Biochemist: The target is a SAM domain-containing protein from Euteleostomi, possibly just one domain of it: VAEVKEPCSLPMLSVDMENKENGSVGVKNSVENGRPPDPADWAVMDVVNYFRTAGFEEQANVFQEQEIDGKSLLLMTRNDVLTGLQLKLGPALKIYEYHVKPLQTKHLKNSSS

The starting binder is a 116-residue nanobody: EVQLQASGGGLVQAGGSLRLSCAASRSSSRSSRSGWYRQAPGKQRELVASIIARATTEYPDSVKGRFAISRDNAENTVYLQMNSLKPEDTAVYYCNTADADFEEFWGQGTQVTVSS

In silico complex, binder last:
Amino acid sequence: VAEVKEPCSLPMLSVDMENKENGSVGVKNSVENGRPPDPADWAVMDVVNYFRTAGFEEQANVFQEQEIDGKSLLLMTRNDVLTGLQLKLGPALKIYEYHVKPLQTKHLKNSSS
Amino acid sequence: EVQLQASGGGLVQAGGSLRLSCAASRSSSRSSRSGWYRQAPGKQRELVASIIARATTEYPDSVKGRFAISRDNAENTVYLQMNSLKPEDTAVYYCNTADADFEEFWGQGTQVTVSS
Repeated sequence: VAEVKEPCSLPMLSVDMENKENGSVGVKNSVENGRPPDPADWAVMDVVNYFRTAGFEEQANVFQEQEIDGKSLLLMTRNDVLTGLQLKLGPALKIYEYHVKPLQTKHLKNSSS
Repeated sequence: EVQLQASGGGLVQAGGSLRLSCAASRSSSRSSRSGWYRQAPGKQRELVASIIARATTEYPDSVKGRFAISRDNAENTVYLQMNSLKPEDTAVYYCNTADADFEEFWGQGTQVTVSS
């Protein structure tokens, strides 16, 4: 571990953002906004930032509070999203149908390859 | 290998409460999905509670408001609190844990019998 007295001198280390060791450090230079291409490798903050960028900033806070990482996201059912997160139904439906479900489909495709 | 052991079943009067425990042989991460299912004789196994992440839970309408699932990662244990029990809740209750790669691990059942 490098002796670091200047927190800003390292973008959290060259392997950086180690506040959650998801083991995806080497894939941070992936093609999808600096997060791994397979959602299964997303850390909690990758999930949160995904939803913030998609326009669900308020709802993204719930994902952070629940500590939902990519693996959790891929295991969520429709009812987990629609009722389990205690979101308003409209945003929850959009989150599930336009984001969670497609991400789960993407993971299945990647895991079969 | 993860081994799950369900316990806490028994005989209880209608209106009573029981707390089921599902202990895992090793740590399960919050990434895993854990759940409780039940199966009455001659019926299909049905979900009664699931939990993913910190406290994202799901319940069917038949038990919503009466059952509560929770997780204690320090003890590697998932709980099912069952309140306001009815005779129709009589079944063998099973716990399971699944990960994102759809590997599932099931516990042995624990019998819950609710007398009128």

How does it sit on the target?

Structural biologist: The model finds no convincing placement for it. All structures and binding effects here are computed, and none is measured. Residues are numbered sequentially along each chain, without an antibody numbering scheme.

Biochemist: What does I52P do in the binder's CDR2?

Structural biologist: With no reliable pose, I52 has no known partners. The proline design is less likely to bind, by the model, and remains unplaced. Proline restricts the backbone and removes an amide hydrogen, but no contacts are available to confirm that explanation.

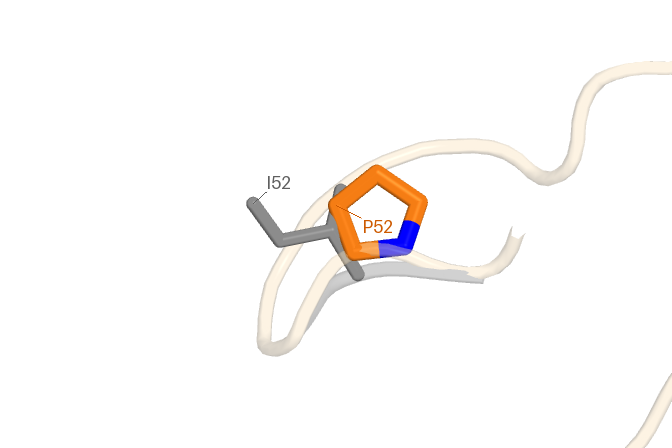
I52P, with the old binder laid onto the new pose and no target residue near enough to draw; close-ups show old side chains gray, new ones orange and target residues blue. Throughout, dashed lines are the polar contacts of just the one model drawn; the text follows the consensus of the predictions, so the two can differ.

Biochemist: And A53Y, next door?

Structural biologist: A53 has no assignable contacts either. Tyrosine lowers the predicted chance of binding, and the pose stays uncertain. The ring may be too bulky here.

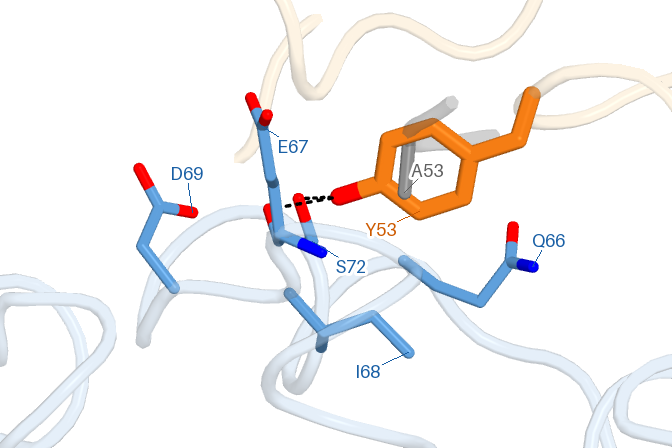
A53Y with target residues Q66, E67, I68, D69 and S72.

Biochemist: What about a smaller step from that alanine, A53V?

Structural biologist: This too is less likely to bind than the start, by the model, and has no dependable pose. Both replacements are larger than alanine, which tentatively suggests limited room.

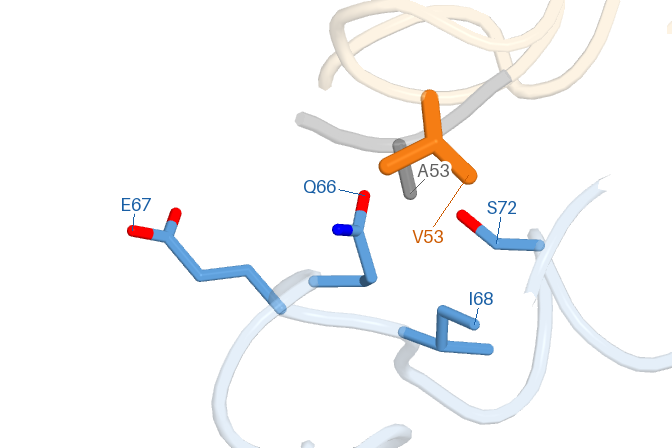
A53V with target residues Q66, E67, I68 and S72.

Biochemist: E58D shortens an acidic CDR2 side chain, also without known partners. What happens?

Structural biologist: The model rates this design far more likely to bind, and it becomes the incumbent, the best so far. There is now a credible pose, with binder D58 near the target's D80. Like charges repel, so that contact doesn't explain the gain. Perhaps the shorter side chain keeps its charge farther from D80 than glutamate could.

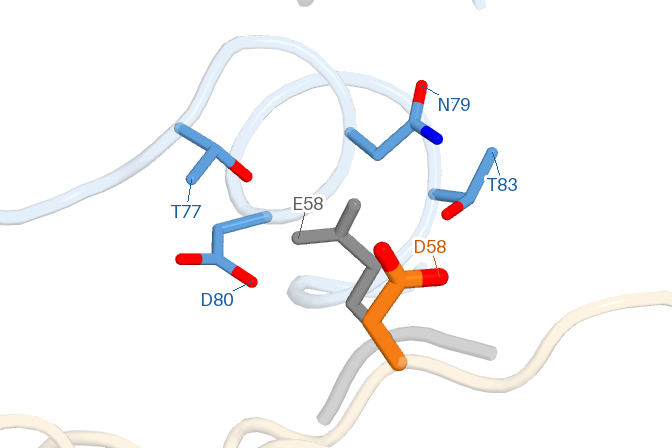
E58D with target residues T77, N79, D80 and T83.

Biochemist: With D58 in place, what about T56V?

Structural biologist: In CDR2, T56 hydrogen-bonds to the target's Q66 through both backbone and side chain, and rests against G84 and L85. Valine makes binding more likely, by the model, and joins the incumbent. The hydrogen bonds go, but V56 nestles against Q66, D80, G84 and L85, while binder A53 gains contact with Q66. Swapping a hydroxyl for a methyl probably suits this partly hydrophobic patch between helices.

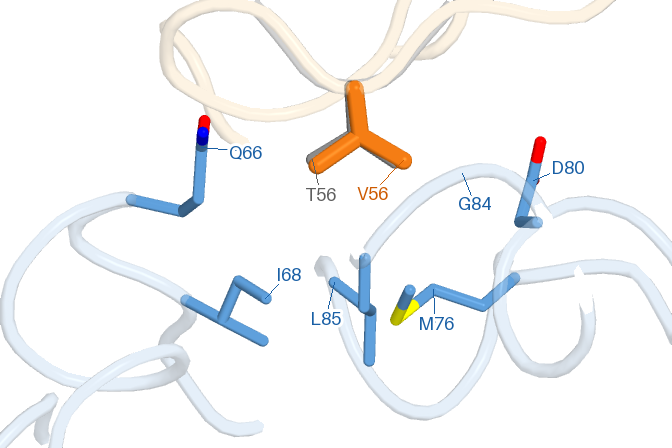
T56V with target residues Q66, I68, M76, D80, G84 and L85.

Biochemist: How does R54K fare in the same loop?

Structural biologist: R54 shares a backbone-to-backbone hydrogen bond with the target's Q66, lies against Q66 and E67, and forms a salt bridge with E67. Lysine leaves the predicted likelihood of binding about the same, so the incumbent stays. K54 keeps the Q66 contacts but loses E67, and binder A53 slips off Q66. That particular salt bridge seems dispensable.

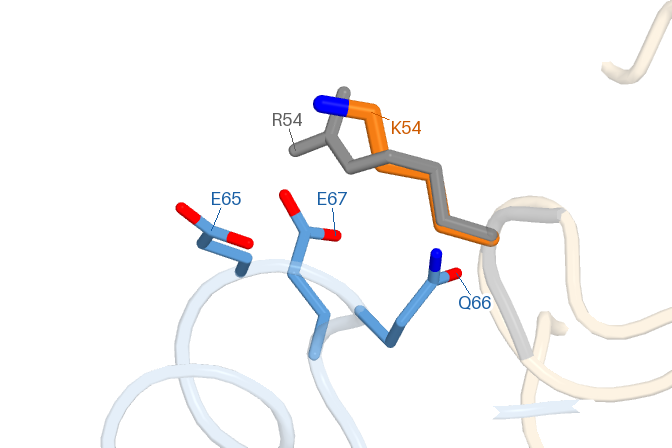
R54K with target residues E65, Q66 and E67.

Biochemist: And R54F, with a ring replacing the arginine that meets Q66 and E67?

Structural biologist: That design is less likely to bind, by the model. F54 keeps the same Q66 contacts as lysine, so contacts alone don't separate them. Charge might: lysine can still attract the acidic E65 and E67 from a distance, whereas phenylalanine cannot.

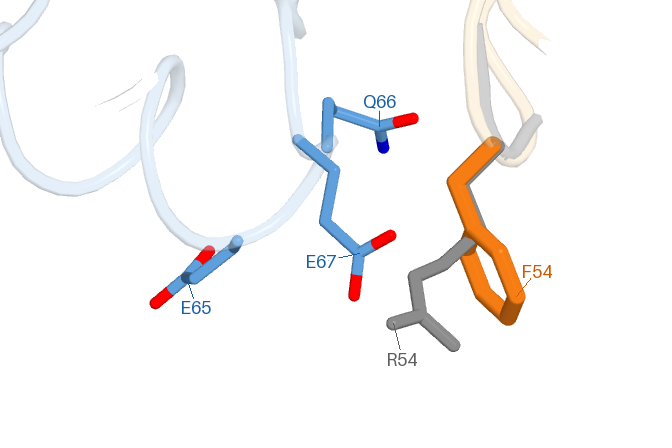
R54F with target residues E65, Q66 and E67.

Biochemist: What if that arginine becomes small and polar, with R54T?

Structural biologist: The modelled chance of binding falls. T54 retains the Q66 contacts and even adds a hydrogen bond to its backbone, but loses E67. This is consistent with a preference for a long, positive side chain beside the acidic stretch.

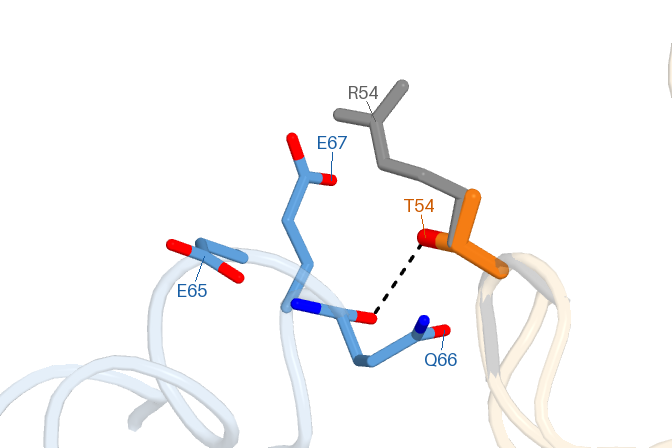
R54T with target residues E65, Q66 and E67.

Biochemist: What about R54K together with F102Y in CDR3?

Structural biologist: Besides R54's hold on Q66 and E67, this alters F102, which lies against the target's helical residues L75, H107 and L108. The pair is about as likely to bind as the incumbent, by the model, and isn't kept. K54 again touches only Q66, Y102 touches only L108, and binder A53 shifts from Q66 to I68. Since R54K alone is neutral, the added hydroxyl appears tolerated.

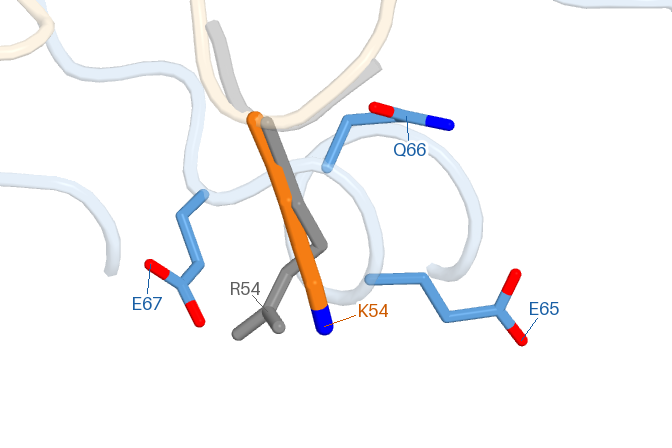
R54K with target residues E65, Q66 and E67.

Biochemist: And R33G with R54M?

Structural biologist: R33, in CDR1, leans on the target's T77 and forms a salt bridge with D80, while R54 engages Q66 and E67. Replacing both makes binding far less likely, by the model, and no trustworthy pose remains. Removing positive charges from an acidic interface is a plausible cause, though neither change can be blamed individually.

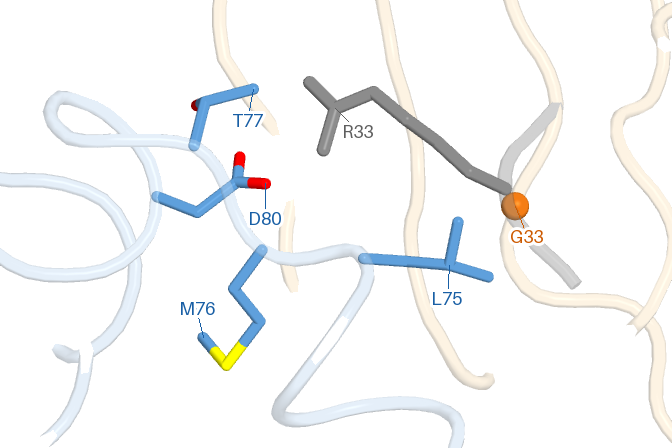
R33G, with the variant laid onto the earlier design's pose, beside target residues L75, M76, T77 and D80.

Biochemist: In CDR3, what do A98K and D99Y do together?

Structural biologist: A98 and D99 both only graze the target's L75. The model finds the new design more likely to bind, making it the incumbent. K98 now presses against L75, Y99 still just brushes it, and binder R30 loses a salt bridge with the target's E67. Lysine's long hydrocarbon stem may cover the leucine better, or shedding D99's negative charge may help. The pair shares the credit.

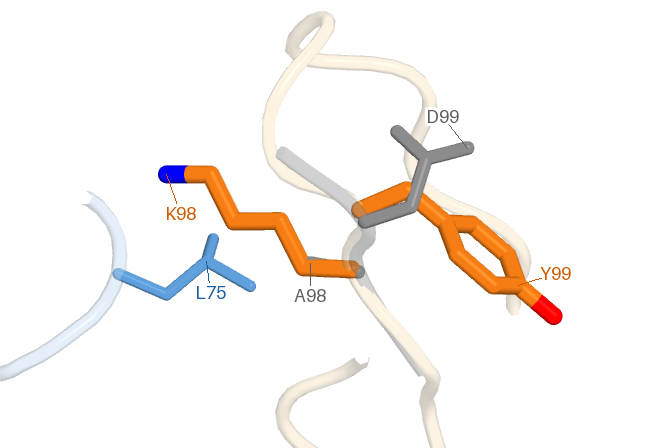
A98K and D99Y with target residue L75.

Biochemist: On that design, what does A53G do?

Structural biologist: A53 sits against the target's Q66. Glycine makes little difference to the predicted likelihood of binding, and alanine stays. G53 only skims Q66, E67 and I68, so the methyl probably contributes little. With the earlier tyrosine and valine results, this suggests a position for small residues.

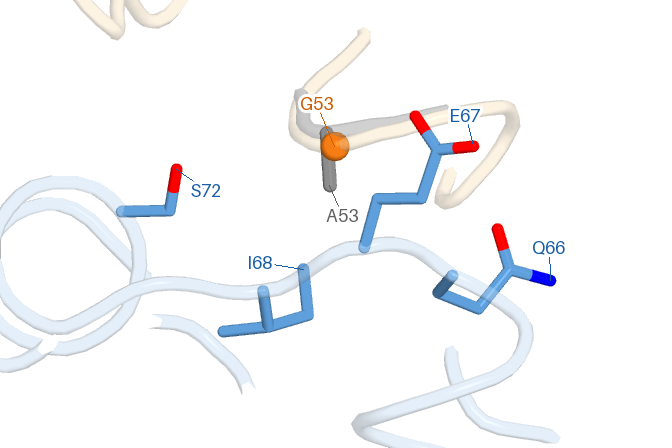
A53G with target residues Q66, E67, I68 and S72.

Biochemist: How about R54S with F102L?

Structural biologist: In the current incumbent, R54 hydrogen-bonds to the backbones of the target's E65 and Q66 and lies against Q66, while F102 touches L108. This design is much less likely to bind, by the model, and can no longer be placed reliably. Serine fits the pattern of uncharged residues doing poorly at 54, but leucine's share is not isolated.

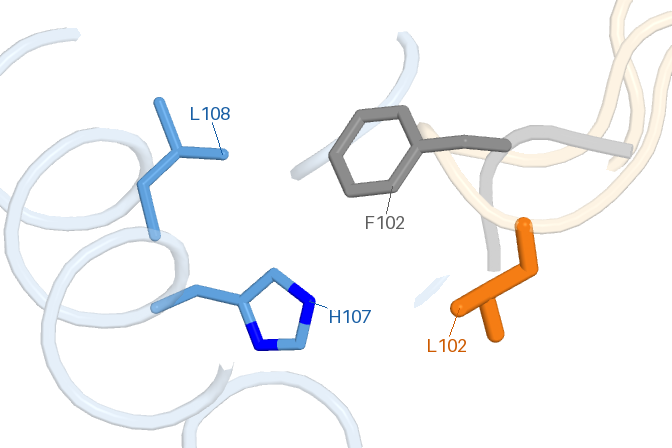
F102L, with the variant laid onto the earlier design's pose, beside target residues H107 and L108.

Biochemist: What happens on restoring threonine with V56T?

Structural biologist: V56 fits against the target's Q66, D80, G84 and L85. Going back reduces the modelled chance of binding, so valine stays. T56 regains its hydrogen bonds to Q66 and still touches the other residues. The swap favors valine in both directions, perhaps because those bonds don't repay the cost of stripping water from the hydroxyl.

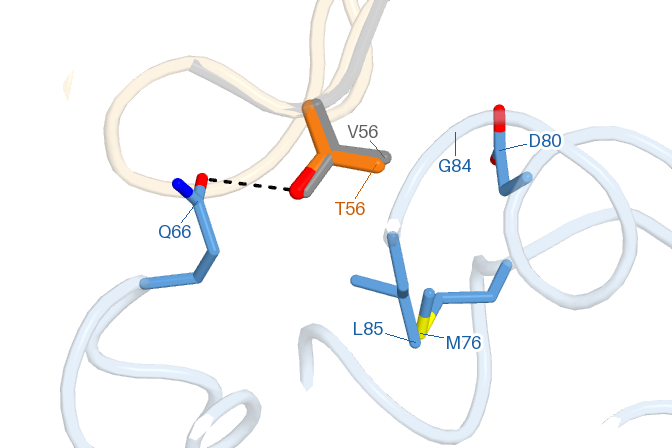
V56T with target residues Q66, M76, D80, G84 and L85.

Biochemist: And I52L combined with F102Y?

Structural biologist: I52 lies against the target's S72, L75 and M76, and F102 against L108. By the model, binding is about equally likely, and the incumbent stands. L52 and Y102 keep the same partners, so these conservative changes seem to preserve the hydrophobic fit.

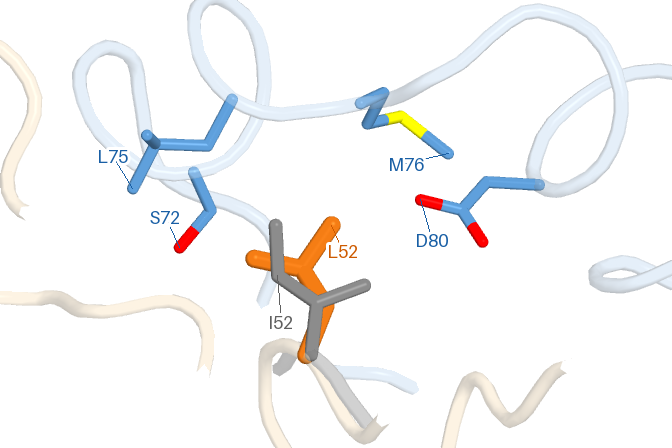
I52L with target residues S72, L75, M76 and D80.

Biochemist: What does K98V do?

Structural biologist: K98 rests on the target's L75. With valine, the predicted chance of binding is essentially unchanged, and lysine stays. V98 makes only glancing contact with L75, while binder F102 moves onto it, possibly compensating. The earlier gain from A98K and D99Y therefore doesn't seem to require a positive charge at 98.

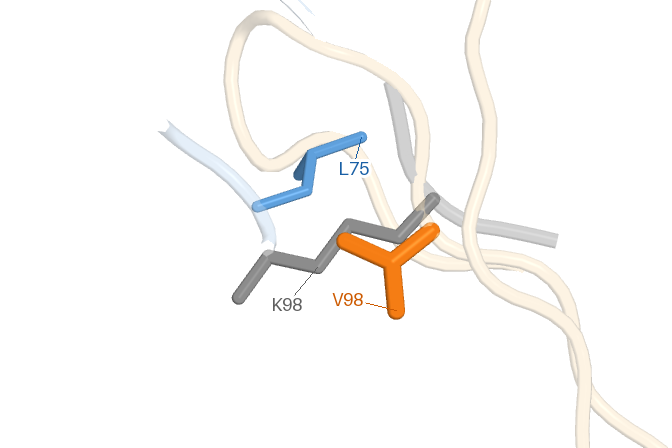
K98V with target residue L75.

Biochemist: And F102P, at the residue touching the target's L108?

Structural biologist: The model considers it about as likely to bind as the incumbent, which is retained. P102 has no consistent target contact, so the ring's contact with L108 appears optional. That also points toward R54S as the likelier problem in its pairing with F102L, without proving it.

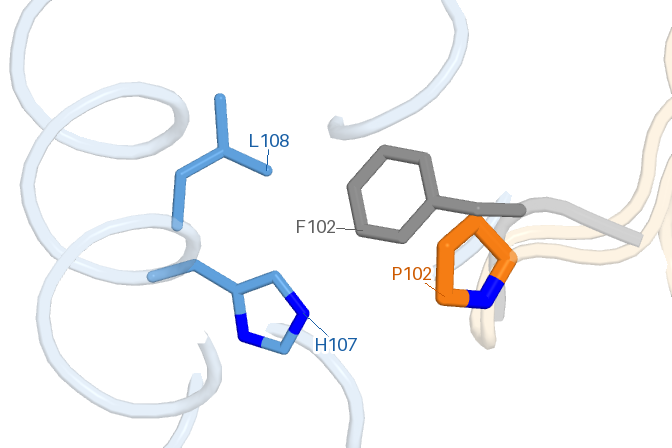
F102P with target residues H107 and L108.

Biochemist: Which design is best overall?

Structural biologist: The one carrying T56V, E58D, A98K and D99Y. It has a confidently predicted interface and is far more likely to bind than the start, by the model. Its sequence is: EVQLQASGGGLVQAGGSLRLSCAASRSSSRSSRSGWYRQAPGKQRELVASIIARAVTDYPDSVKGRFAISRDNAENTVYLQMNSLKPEDTAVYYCNTKYADFEEFWGQGTQVTVSS

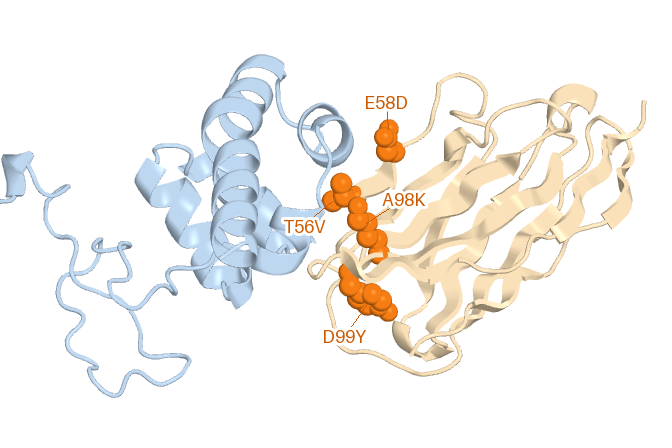
The whole final complex, with the target pale blue, the binder pale orange and side chains that differ from the start as orange spheres.

Biochemist: So what does this target want from a binder?

Structural biologist: The predictions favor an interface centered on CDR2. A hydrophobic residue at binder position 52 covers the target's S72, L75 and M76. Position 53 seems best kept small, and 54 long and positive, with the backbones of 54 and 55 hydrogen-bonding to the target's Q66. Valine is preferred over threonine at 56, against G84 and L85, and aspartate over glutamate at 58, for reasons the contacts leave open.

In CDR1, S31 hydrogen-bonds to the target's D69 and R33 pairs with D80, although neither is tested alone. CDR3 reaches the target's K71, L75 and L108 through A100, K98 and F102. The model favors K98 with Y99 over the original pair, but tolerates valine at 98 and tyrosine or proline at 102.

The predictions argue against uncharged residues at 54, especially losing both R33 and R54. Proline at 52 and larger side chains at 53 also look unfavorable, though that evidence comes from designs without a reliable pose.